# Worked Problems at the Surface of a YbjN Domain-Containing Protein

The target is a YbjN domain-containing protein, and the binder is a 63-residue minibinder.

Target sequence: MTDVDDTTENTAAPSGDGLTALTAQLDRMGVEHKTAEQSAIVVLPGTRKLKTVCLLTPAPDSLRVEAFVCRNPEENHAGVHEWLLQRNRRLFGIAYTVDAQGDIYLVGQLPPALSDEDLDRVLGQVLEASDGDFNKILERGFSTSIKREWEWRVDRGESLANLEQFRHLADES

Starting binder sequence: MSNKSERKALRKYLKELIEEFKKRGYLSYLMAPSAEKIEKLPDEVVEIYIEQLLEEFEEEEEE

Predicted starting complex, target first:
Amino acid sequence: MTDVDDTTENTAAPSGDGLTALTAQLDRMGVEHKTAEQSAIVVLPGTRKLKTVCLLTPAPDSLRVEAFVCRNPEENHAGVHEWLLQRNRRLFGIAYTVDAQGDIYLVGQLPPALSDEDLDRVLGQVLEASDGDFNKILERGFSTSIKREWEWRVDRGESLANLEQFRHLADES
Amino acid sequence: MSNKSERKALRKYLKELIEEFKKRGYLSYLMAPSAEKIEKLPDEVVEIYIEQLLEEFEEEEEE
Repeated sequence: MTDVDDTTENTAAPSGDGLTALTAQLDRMGVEHKTAEQSAIVVLPGTRKLKTVCLLTPAPDSLRVEAFVCRNPEENHAGVHEWLLQRNRRLFGIAYTVDAQGDIYLVGQLPPALSDEDLDRVLGQVLEASDGDFNKILERGFSTSIKREWEWRVDRGESLANLEQFRHLADES
Repeated sequence: MSNKSERKALRKYLKELIEEFKKRGYLSYLMAPSAEKIEKLPDEVVEIYIEQLLEEFEEEEEE
């Protein structure tokens, strides 16, 4: 019974072979990347300097896409999760997930050897979602901390520039 | 051995950066993984997060 798992040796160290093909594909597409272990690391620049780290991990029968988006929310978990589930209806090839710590990731389990067009679309979806949704996640899952920081800065006469996108939260009080 | 020590120091540094961001009220630390995940990430990914936070630290300090 356990010997059945050993028969998969015929699939050779597929991550190594698949990784070479993937990095060649990324090179052809002009996509900057690094490699680590069994993954290609693609850093996707958003509208700010903060970037989305996207891992592409090839396997014999799949390509795993995984991008960290945000830490586990401090509050309103049901509201955040509902929002993420609704958002998933408009994503292609990827979906919002939570890991064992409640951290929010975009994950896709895709066919191996995607076309350049499909890989480009997946990377574009990761960037558009992570960059575009981050503040929406923060305002839903971290509103108490945002309001507290806003009030503290007002009290001390400090800049609100970093928090301006959350002004509507401060006005709710 | 030195590899293990270097890996441990690298992750410790990232965790310290995250704590400094929390202390200063810089919300951008929320774009870096939890401590449990950091322990499992490849060194190359940990280095990317460190670089990102250092760049963001400079921008937050200038404001």

Nothing here was measured in a laboratory: the structures are computed, and each effect is called from how a structure prediction model scores the interface.

## Helix 2 and the target's hydrophobic patch

Q: The starting design is the first parent, the design each candidate is compared with. In it, the binder's Leu27, on helix 2, makes light contact with target Ile146, Leu163 and Phe166, while Glu44, on helix 4, packs against target Ala36. A candidate carries two substitutions, Leu27Val and Glu44Ser. How does it compare?

A: It is much less likely to bind, by the model, so the parent stays. Val27 keeps only a light contact with Leu163, and Ser44 lightly touches Thr35, Ala36 and Ile41. New hydrogen bonds from Gly25 to Arg153 and from Tyr29 to Glu74 do not rescue it. The shorter Val27 probably fills the greasy patch less well, but the two substitutions are not separated here.

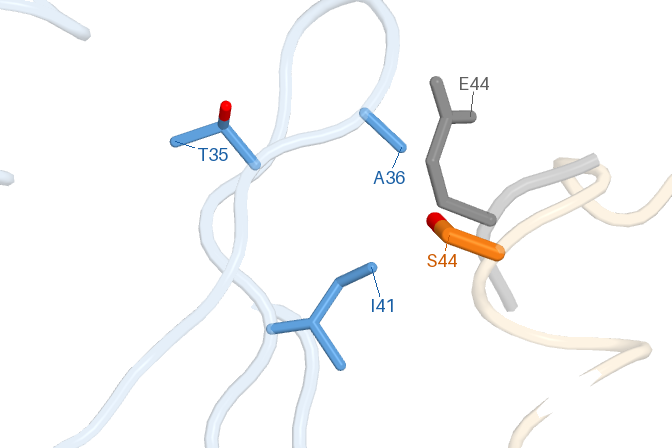
Close-up of Glu44Ser with target residues Thr35, Ala36 and Ile41; the old side chain is gray, the new one orange and the target's residues blue. Here and below, any dashes link polar atoms that lie close in one sampled model; the description keeps to bonds found in a majority of the models.

Q: Now take Leu27 alone, from the same parent, and trim it further with Leu27Ala. The leucine lightly touches target Ile146, Leu163 and Phe166. What does the smaller side chain do?

A: By the model, this candidate is less likely to bind, and the parent is unchanged. Ala27 has no steady contact with the target. Tyr29 also stops packing on Arg71, and Ala32 loses its backbone hydrogen bond to that residue. The likely reason is lost hydrophobic surface at position 27.

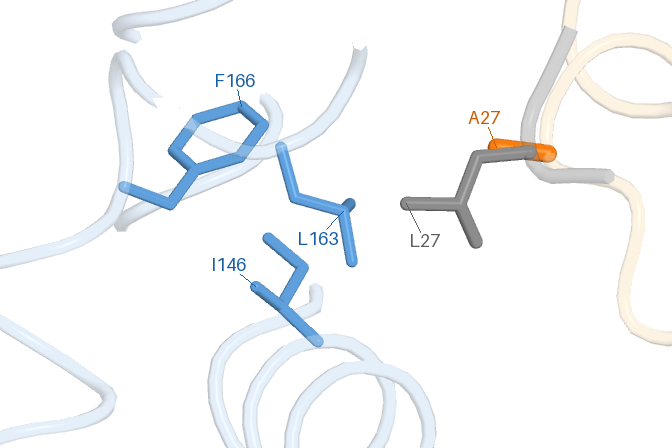
Close-up of Leu27Ala with target residues Ile146, Leu163 and Phe166.

Q: Leu30, also on helix 2, packs on target Arg71, Leu138 and Phe142, and its backbone hydrogen-bonds with the backbone of Arg71. Leu30Ala shortens the side chain. Is that a loss?

A: No: the candidate is more likely to bind, by the model, and it becomes the new parent. Ala30 keeps the backbone pairing and still packs on Arg71 and Phe142, giving up Leu138. Leu27 now packs on Phe142 and makes a backbone hydrogen bond to Glu149, and Tyr29 hydrogen-bonds to Glu74. Backbone bonds from Ala32, Pro33 and Ser34 disappear, so the exchange is mixed. A smaller residue 30 may let its neighbours settle more closely.

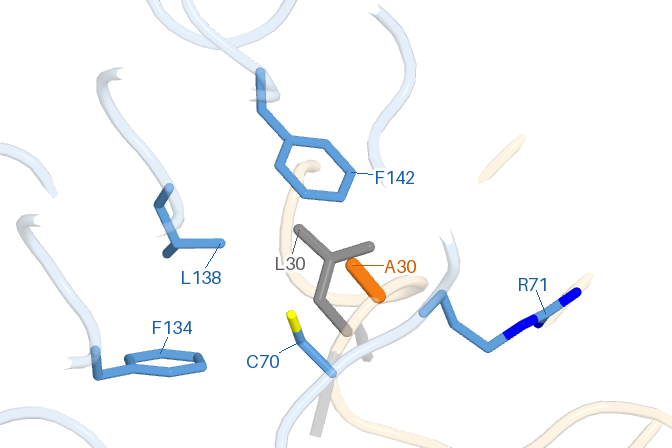
Close-up of Leu30Ala with target residues Cys70, Arg71, Phe134, Leu138 and Phe142.

## Helix 4 along the target's lysine-bearing edge

Q: In the new parent, the binder's Glu59, near the end of helix 4, only lightly touches target Asn162. Glu59Asn swaps a charged side chain for a shorter, neutral one. What follows?

A: The candidate is about as likely to bind as the parent, by the model, and is not carried forward. Residue 59 gains a backbone hydrogen bond to Asn162. Elsewhere, Ala32 and Pro33 gain backbone bonds to Arg71, while Lys37 loses a salt bridge with Asp99 and Leu27 its backbone bond to Glu149. These gains and losses may simply cancel.

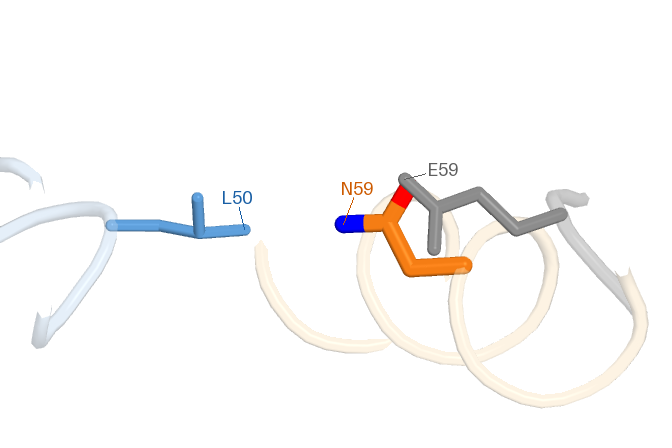
Close-up of Glu59Asn with target residue Leu50, the old binder laid onto the new pose.

Q: Gln52 sits on the face of helix 4 near target Lys51, which it touches lightly. Gln52Trp puts a large aromatic group there. Does the added surface help?

A: This candidate is less likely to bind, by the model, and the parent holds. Trp52 does pack on target Leu50 and Lys51, and Lys37 picks up a salt bridge with Glu66. Against that, Tyr49 no longer packs on Phe68, and Lys37 gives up its salt bridge with Asp99. The contacts alone do not settle the matter, though the bulk of tryptophan may disturb how the helix lies.

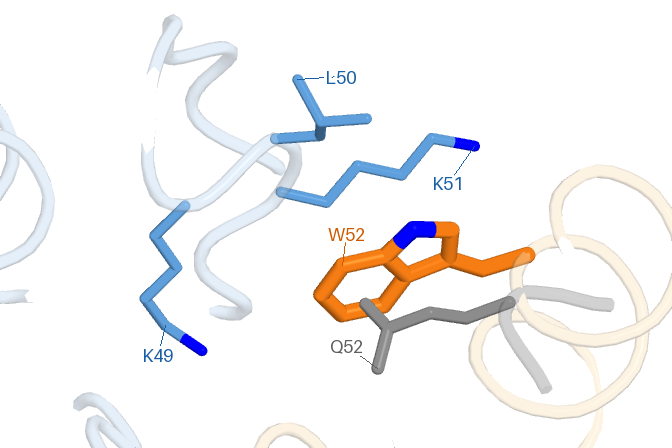
Close-up of Gln52Trp with target residues Lys49, Leu50 and Lys51.

Q: Two glutamates on helix 4 change together: Glu44Ala and Glu56Met. In the parent, Glu44 lightly touches target Lys34, Thr35 and Ile41, and Glu56 hydrogen-bonds to target Asn162. What happens when both charges go?

A: Little changes overall; by the model, the candidate is about as likely to bind, and the parent remains. Ala44 keeps light contact with Lys34 and Ile41, but Met56 has no steady contact at all. The lost bond at 56 does not show up as a predicted penalty, perhaps because Asn162 makes only a small contribution. With two substitutions, opposing effects could also be hidden.

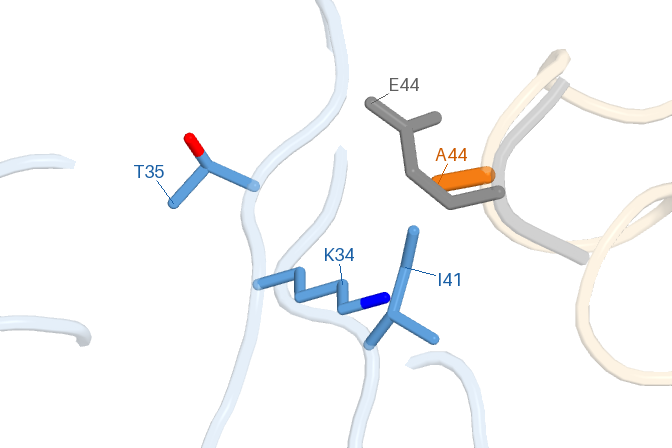
Close-up of Glu44Ala with target residues Lys34, Thr35 and Ile41.

## The loops flanking helix 2

Q: Tyr26, in the loop before helix 2, lightly touches target Glu149, Arg153 and Glu158. On helix 4, the binder's Glu51 lightly touches the target's Lys51. A candidate combines Tyr26Phe with Glu51Lys. What should one expect?

A: By the model it is less likely to bind, and the parent is kept. Phe26 touches only Arg153, and the binder's new Lys51 has no steady contact. Leu27 also loses its packing on Phe142 and its backbone bond to Glu149. Placing a positive charge near the target's Lys51 is a plausible cause, but this pair cannot prove it.

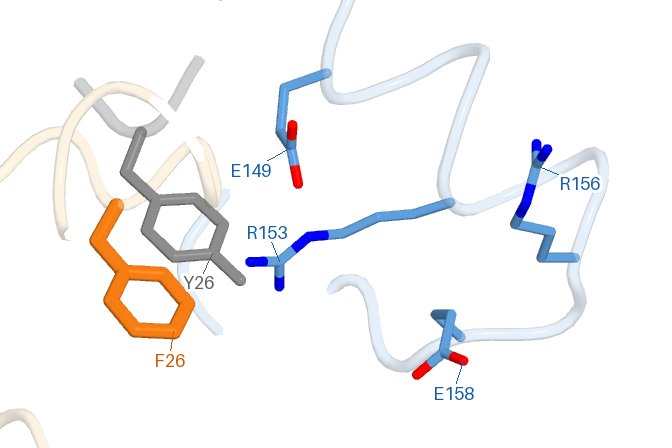
Close-up of Tyr26Phe with target residues Glu149, Arg153, Arg156 and Glu158.

Q: Ser34 lies in the loop after helix 2, in light contact with target Arg71, Gln101 and Asp103. Ser34Arg offers a long, positive side chain to this mixed surface. Which influence prevails?

A: Neither, it seems: the candidate is about as likely to bind, by the model, and the parent does not change. Arg34 forms a salt bridge with Asp103, hydrogen-bonds to Gln101 and packs on both, but it also comes close to the like-charged Arg71. Attraction to Asp103 is probably offset by that repulsion.

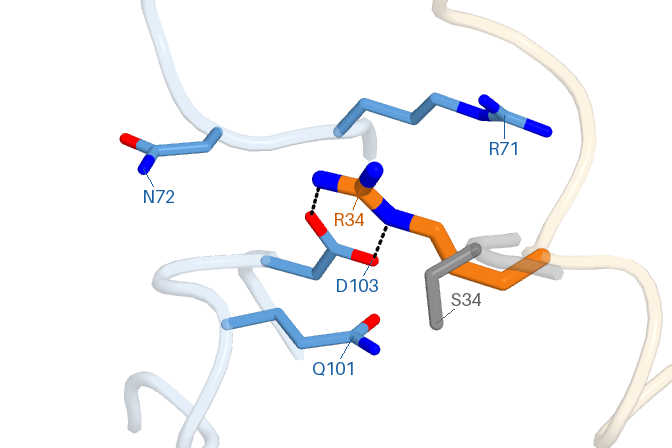
Close-up of Ser34Arg with target residues Arg71, Asn72, Gln101 and Asp103.

## Glu60 beside target Arg153

Q: Glu60, near the end of helix 4, forms a salt bridge with target Arg153 but also sits near the negative Glu158. Glu60Gln removes the charge. Is the salt bridge missed?

A: Not noticeably. The candidate is about as likely to bind as the parent, by the model, and the parent goes on. Gln60 hydrogen-bonds to Arg153 in place of the salt bridge. Losing the attraction to Arg153 may be balanced by losing the repulsion from Glu158.

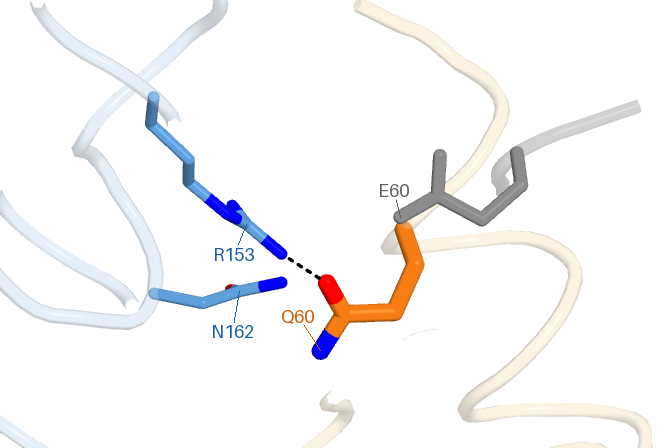
Close-up of Glu60Gln with target residues Arg153 and Asn162, the old binder laid onto the new pose.

Q: A harsher test reverses the charge with Glu60Lys and adds Tyr26Asn. The parent's Glu60 has its salt bridge with target Arg153, and Tyr26 lightly touches Glu149, Arg153 and Glu158. How much is lost?

A: No clear change is predicted: the candidate is about as likely to bind, by the model, and is set aside. Asn26 has no steady contact, and Lys60 lies near Arg153, positive beside positive. That would be expected to hurt, so the contacts do not explain the result, and the pairing could conceal a compensation.

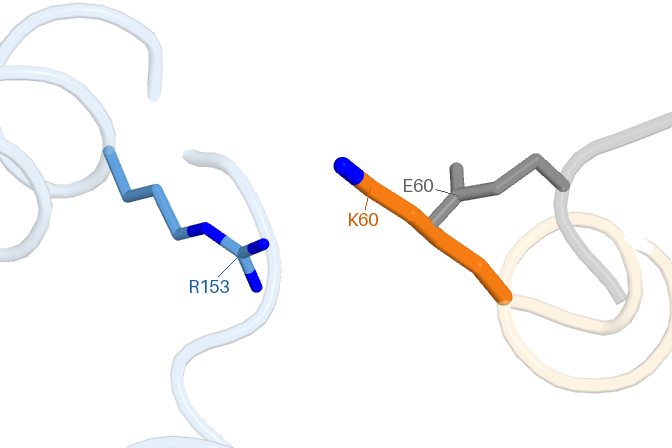
Close-up of Glu60Lys with target residue Arg153, the old binder laid onto the new pose.

Q: Glu60Asp keeps the negative charge on a shorter side chain. The glutamate it replaces pairs with target Arg153 and sits near Glu158. Does the length matter?

A: Hardly, by the model, which finds the candidate about as likely to bind; the parent stands. Asp60 keeps both the salt bridge with Arg153 and the nearness to Glu158. Tyr29 stops packing on Arg71, with no visible cost. The unchanged charge pattern at position 60 fits the unchanged prediction.

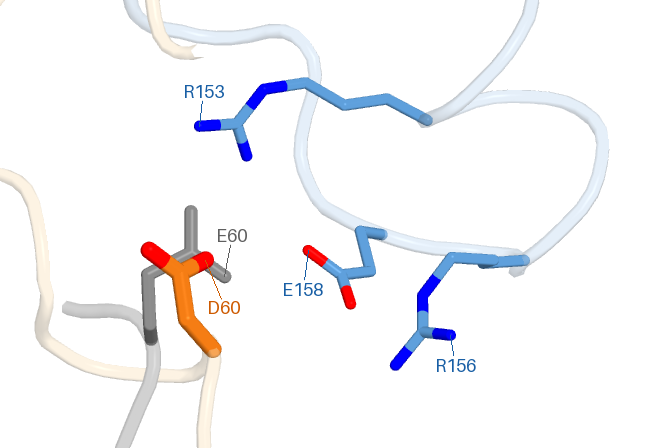
Close-up of Glu60Asp with target residues Arg153, Arg156 and Glu158.

## From target Phe68 to the far side of helix 2

Q: Pro33, in the loop after helix 2, packs on target Phe68. Pro33Trp replaces it with a much larger aromatic residue. Can it use the same surface?

A: It can, yet the candidate is much less likely to bind, by the model, and the parent is retained. Trp33 packs on Phe68 as proline did, but the whole binder shifts. Leu27 loses its contacts with Phe142 and Glu149, and Tyr29 no longer packs on Arg71. The side chain is probably too large for the parent's placement.

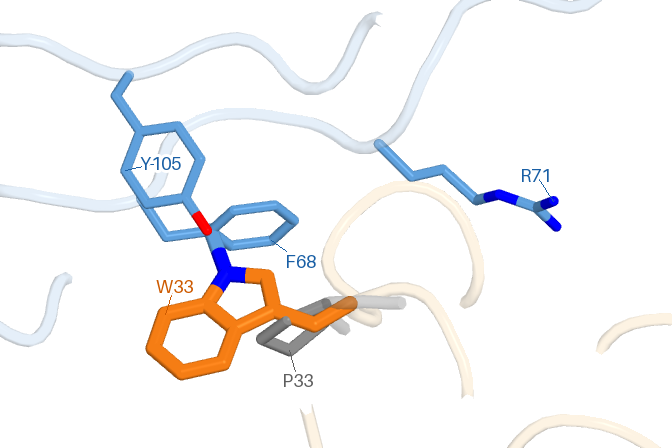
Close-up of Pro33Trp with target residues Phe68, Arg71 and Tyr105.

Q: Back on helix 4, Glu44 makes only light contact with target Lys34, Thr35 and Ile41. Glu44Gln keeps the size but drops the charge. What changes?

A: The contacts change more than the prediction does: by the model, the candidate is about as likely to bind, and the parent is not replaced. Gln44's side chain hydrogen-bonds to the backbone of Thr35 and packs on Ile41. Meanwhile, Lys37 loses its salt bridge with Asp99 and Leu27 its backbone bond to Glu149, which may offset the local gain.

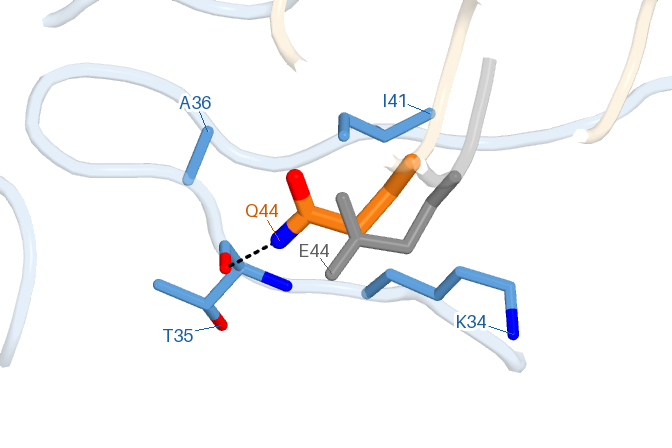
Close-up of Glu44Gln with target residues Lys34, Thr35, Ala36 and Ile41.

Q: Tyr26Phe returns, now joined by Ala30Thr. Tyr26 lightly touches target Glu149, Arg153 and Glu158; Ala30 packs on Arg71 and Phe142 and pairs with Arg71 through the backbone. Does this combination matter?

A: It leaves the candidate about as likely to bind, by the model, so the parent carries on. Phe26 has no steady contact. Thr30 preserves the backbone pairing and packs on Leu138 and Phe142, though Leu27 stops packing on Phe142. Threonine is still fairly small, which may be why position 30 accepts it, but the two effects are not isolated.

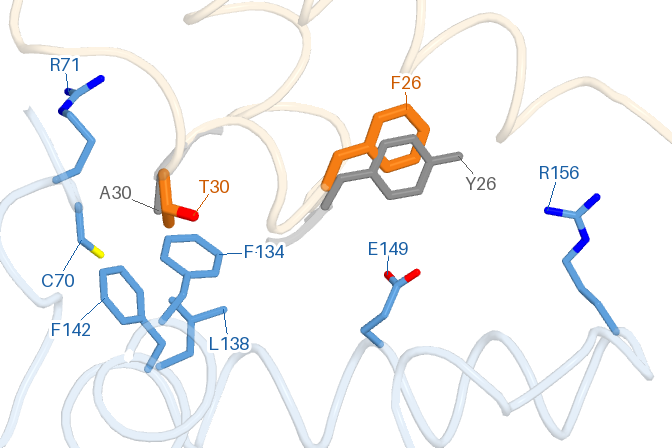
Close-up of Ala30Thr and Tyr26Phe with target residues Cys70, Arg71, Phe134, Leu138, Phe142, Glu149 and Arg156.

Q: Gly25, in the loop before helix 2, lightly touches target Glu149 and Trp152. Gly25Met adds a long hydrophobic side chain beside that tryptophan. Is this a useful extension?

A: The candidate is less likely to bind, by the model, and the parent keeps its place. Met25 packs on Arg148 and Trp152, so local contact does increase. Ala30, however, stops packing on Arg71, Val45 stops packing on target Val53, and Lys37 loses its salt bridge with Asp99. The added bulk may cost more in placement than it returns in contact.

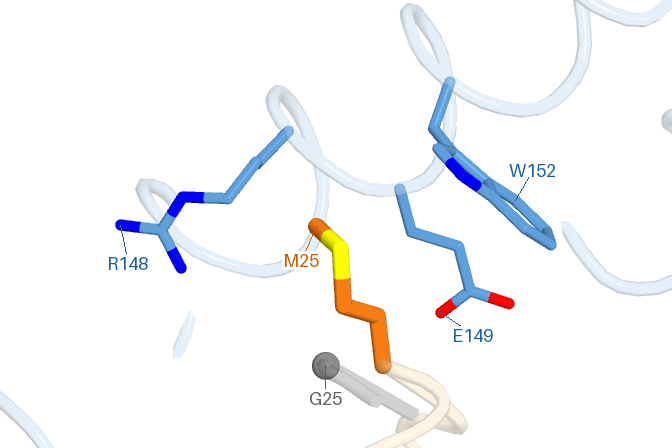
Close-up of Gly25Met with target residues Arg148, Glu149 and Trp152.

Q: Ala32, in the loop after helix 2, lightly touches target Phe68 and Arg71. Ala32Glu brings a negative charge near a positive one. Does opposite charge win out?

A: No; by the model the candidate is less likely to bind, and the parent is unaltered. Residue 32 gains a hydrogen bond to Arg71, but through its backbone, and no salt bridge forms. Ala30 loses its packing on Arg71. A charged side chain beside the greasy Phe68 is a likely handicap.

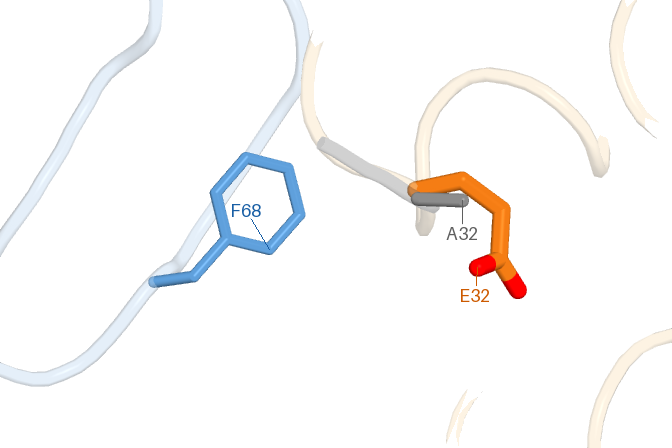
Close-up of Ala32Glu with target residue Phe68.

## The binder's C-terminal end and the loop by target Asp103

Q: Glu59 lightly touches target Asn162, and Glu63, in the tail, has no steady contact. A candidate pairs Glu59Lys with Glu63Gln. What do these do together?

A: By the model, the candidate is more likely to bind, and it becomes the parent. Lys59 packs on target Leu50 and makes a backbone hydrogen bond to Asn162; Gln63 touches nothing steadily. Asparagine at 59 made the same backbone bond without a predicted gain, so the packing of lysine's long carbon chain may be what matters. The pair was not split, however, so neither substitution earns the credit alone.

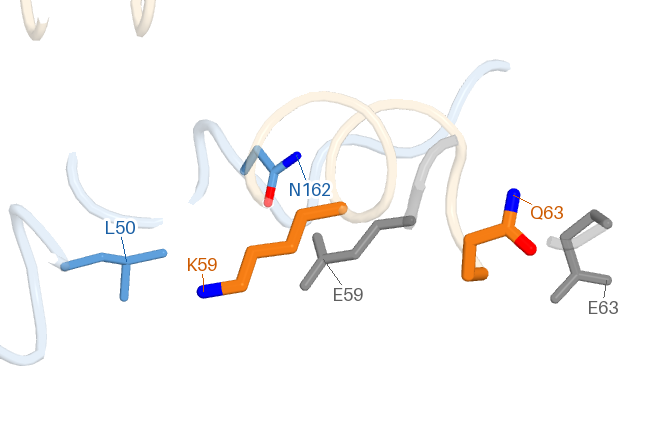
Close-up of Glu63Gln and Glu59Lys with target residues Leu50 and Asn162, the old binder laid onto the new pose.

Q: In this parent, Ser34 packs on target Arg71 and Gln101 and hydrogen-bonds to Asp103, through its backbone and otherwise. Ser34Tyr adds an aromatic ring. Is there room for it?

A: Apparently not: the candidate is much less likely to bind, by the model, and the parent remains in place. Tyr34 packs on Arg71 and Asn72 and keeps only the backbone bond to Asp103. Glu36 loses its packing on Gln101, and Lys37 its salt bridge with Glu66. The bulky ring probably displaces a compact polar arrangement.

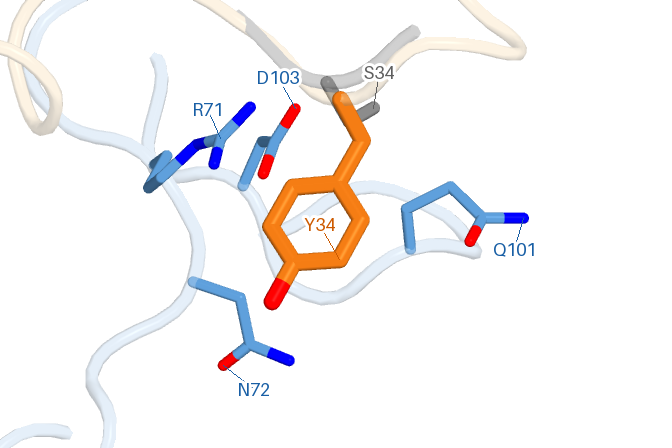
Close-up of Ser34Tyr with target residues Arg71, Asn72, Gln101 and Asp103.

Q: Glu62, in the tail, has no steady contact with the target. Glu62Gln removes its charge. Should that register?

A: It does not: the candidate is about as likely to bind, by the model, and the parent is kept. Gln62 makes no steady contact either. A side chain that stays clear of the target has little chance to alter the interface directly.

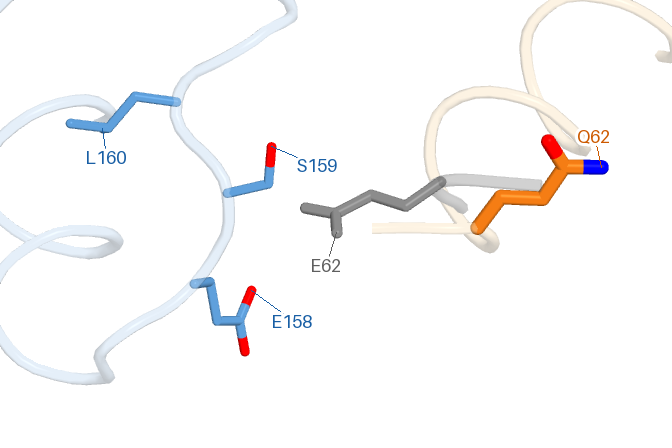
Close-up of Glu62Gln with target residues Glu158, Ser159 and Leu160.

## The best design and what this target wants

The best design is the starting binder with Leu30Ala, Glu59Lys and Glu63Gln. By the model, it is much more likely to bind than the start.

Final binder sequence: MSNKSERKALRKYLKELIEEFKKRGYLSYAMAPSAEKIEKLPDEVVEIYIEQLLEEFEKEEEQ

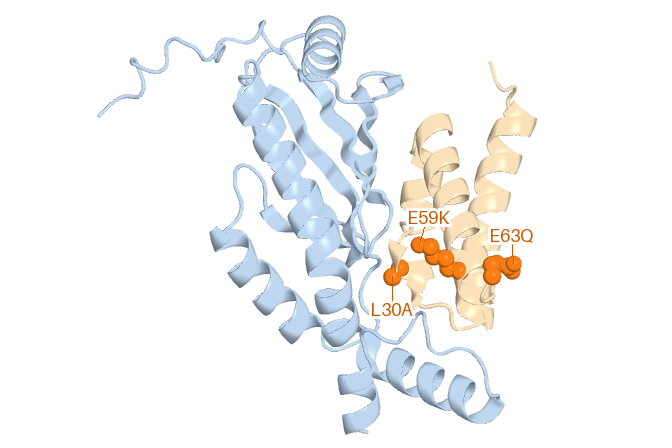
The whole final complex, with the target pale blue, the binder pale orange and the side chains that differ from the start shown as orange spheres.

The predictions favor a binder whose helix 2 lies close to the target around Arg71 and Phe142. Position 27 wants a full-sized hydrophobic side chain: alanine weakens the prediction, and valine does badly in company with Glu44Ser. Position 30 wants a small one; alanine beats leucine, and threonine seems tolerated, though it was tried only with Tyr26Phe.

The loops around helix 2 call for restraint. Keep glycine at 25, a small uncharged residue at 32 and proline at 33. At 34, serine suits the polar pocket of Gln101 and Asp103; arginine is tolerated, whereas tyrosine is strongly disfavored. Extra contact gained through bulk is a poor guide here, as methionine at 25 and tryptophan at 33 and 52 also show.

On helix 4, Val45 and Ile48 give the modelled complex a hydrophobic face against target Ile41, Val43 and Val53, while Glu51 and Glu55 form salt bridges with the target's Lys51. Those negative charges look worth keeping, although lysine at 51 was tried only alongside Tyr26Phe. Glutamine is the better choice at 52. Lysine at 59 is promising, with its credit shared with Gln63.

Other positions leave more freedom. Position 44 accepts glutamine, and position 60 accepts glutamine or aspartate; lysine at 60 was neutral only in combination with Tyr26Asn. Position 62 appears indifferent to losing its charge. Tyr29, Met31, Lys37 and Tyr49 make contacts in the final model but were never substituted, so their importance remains an open question.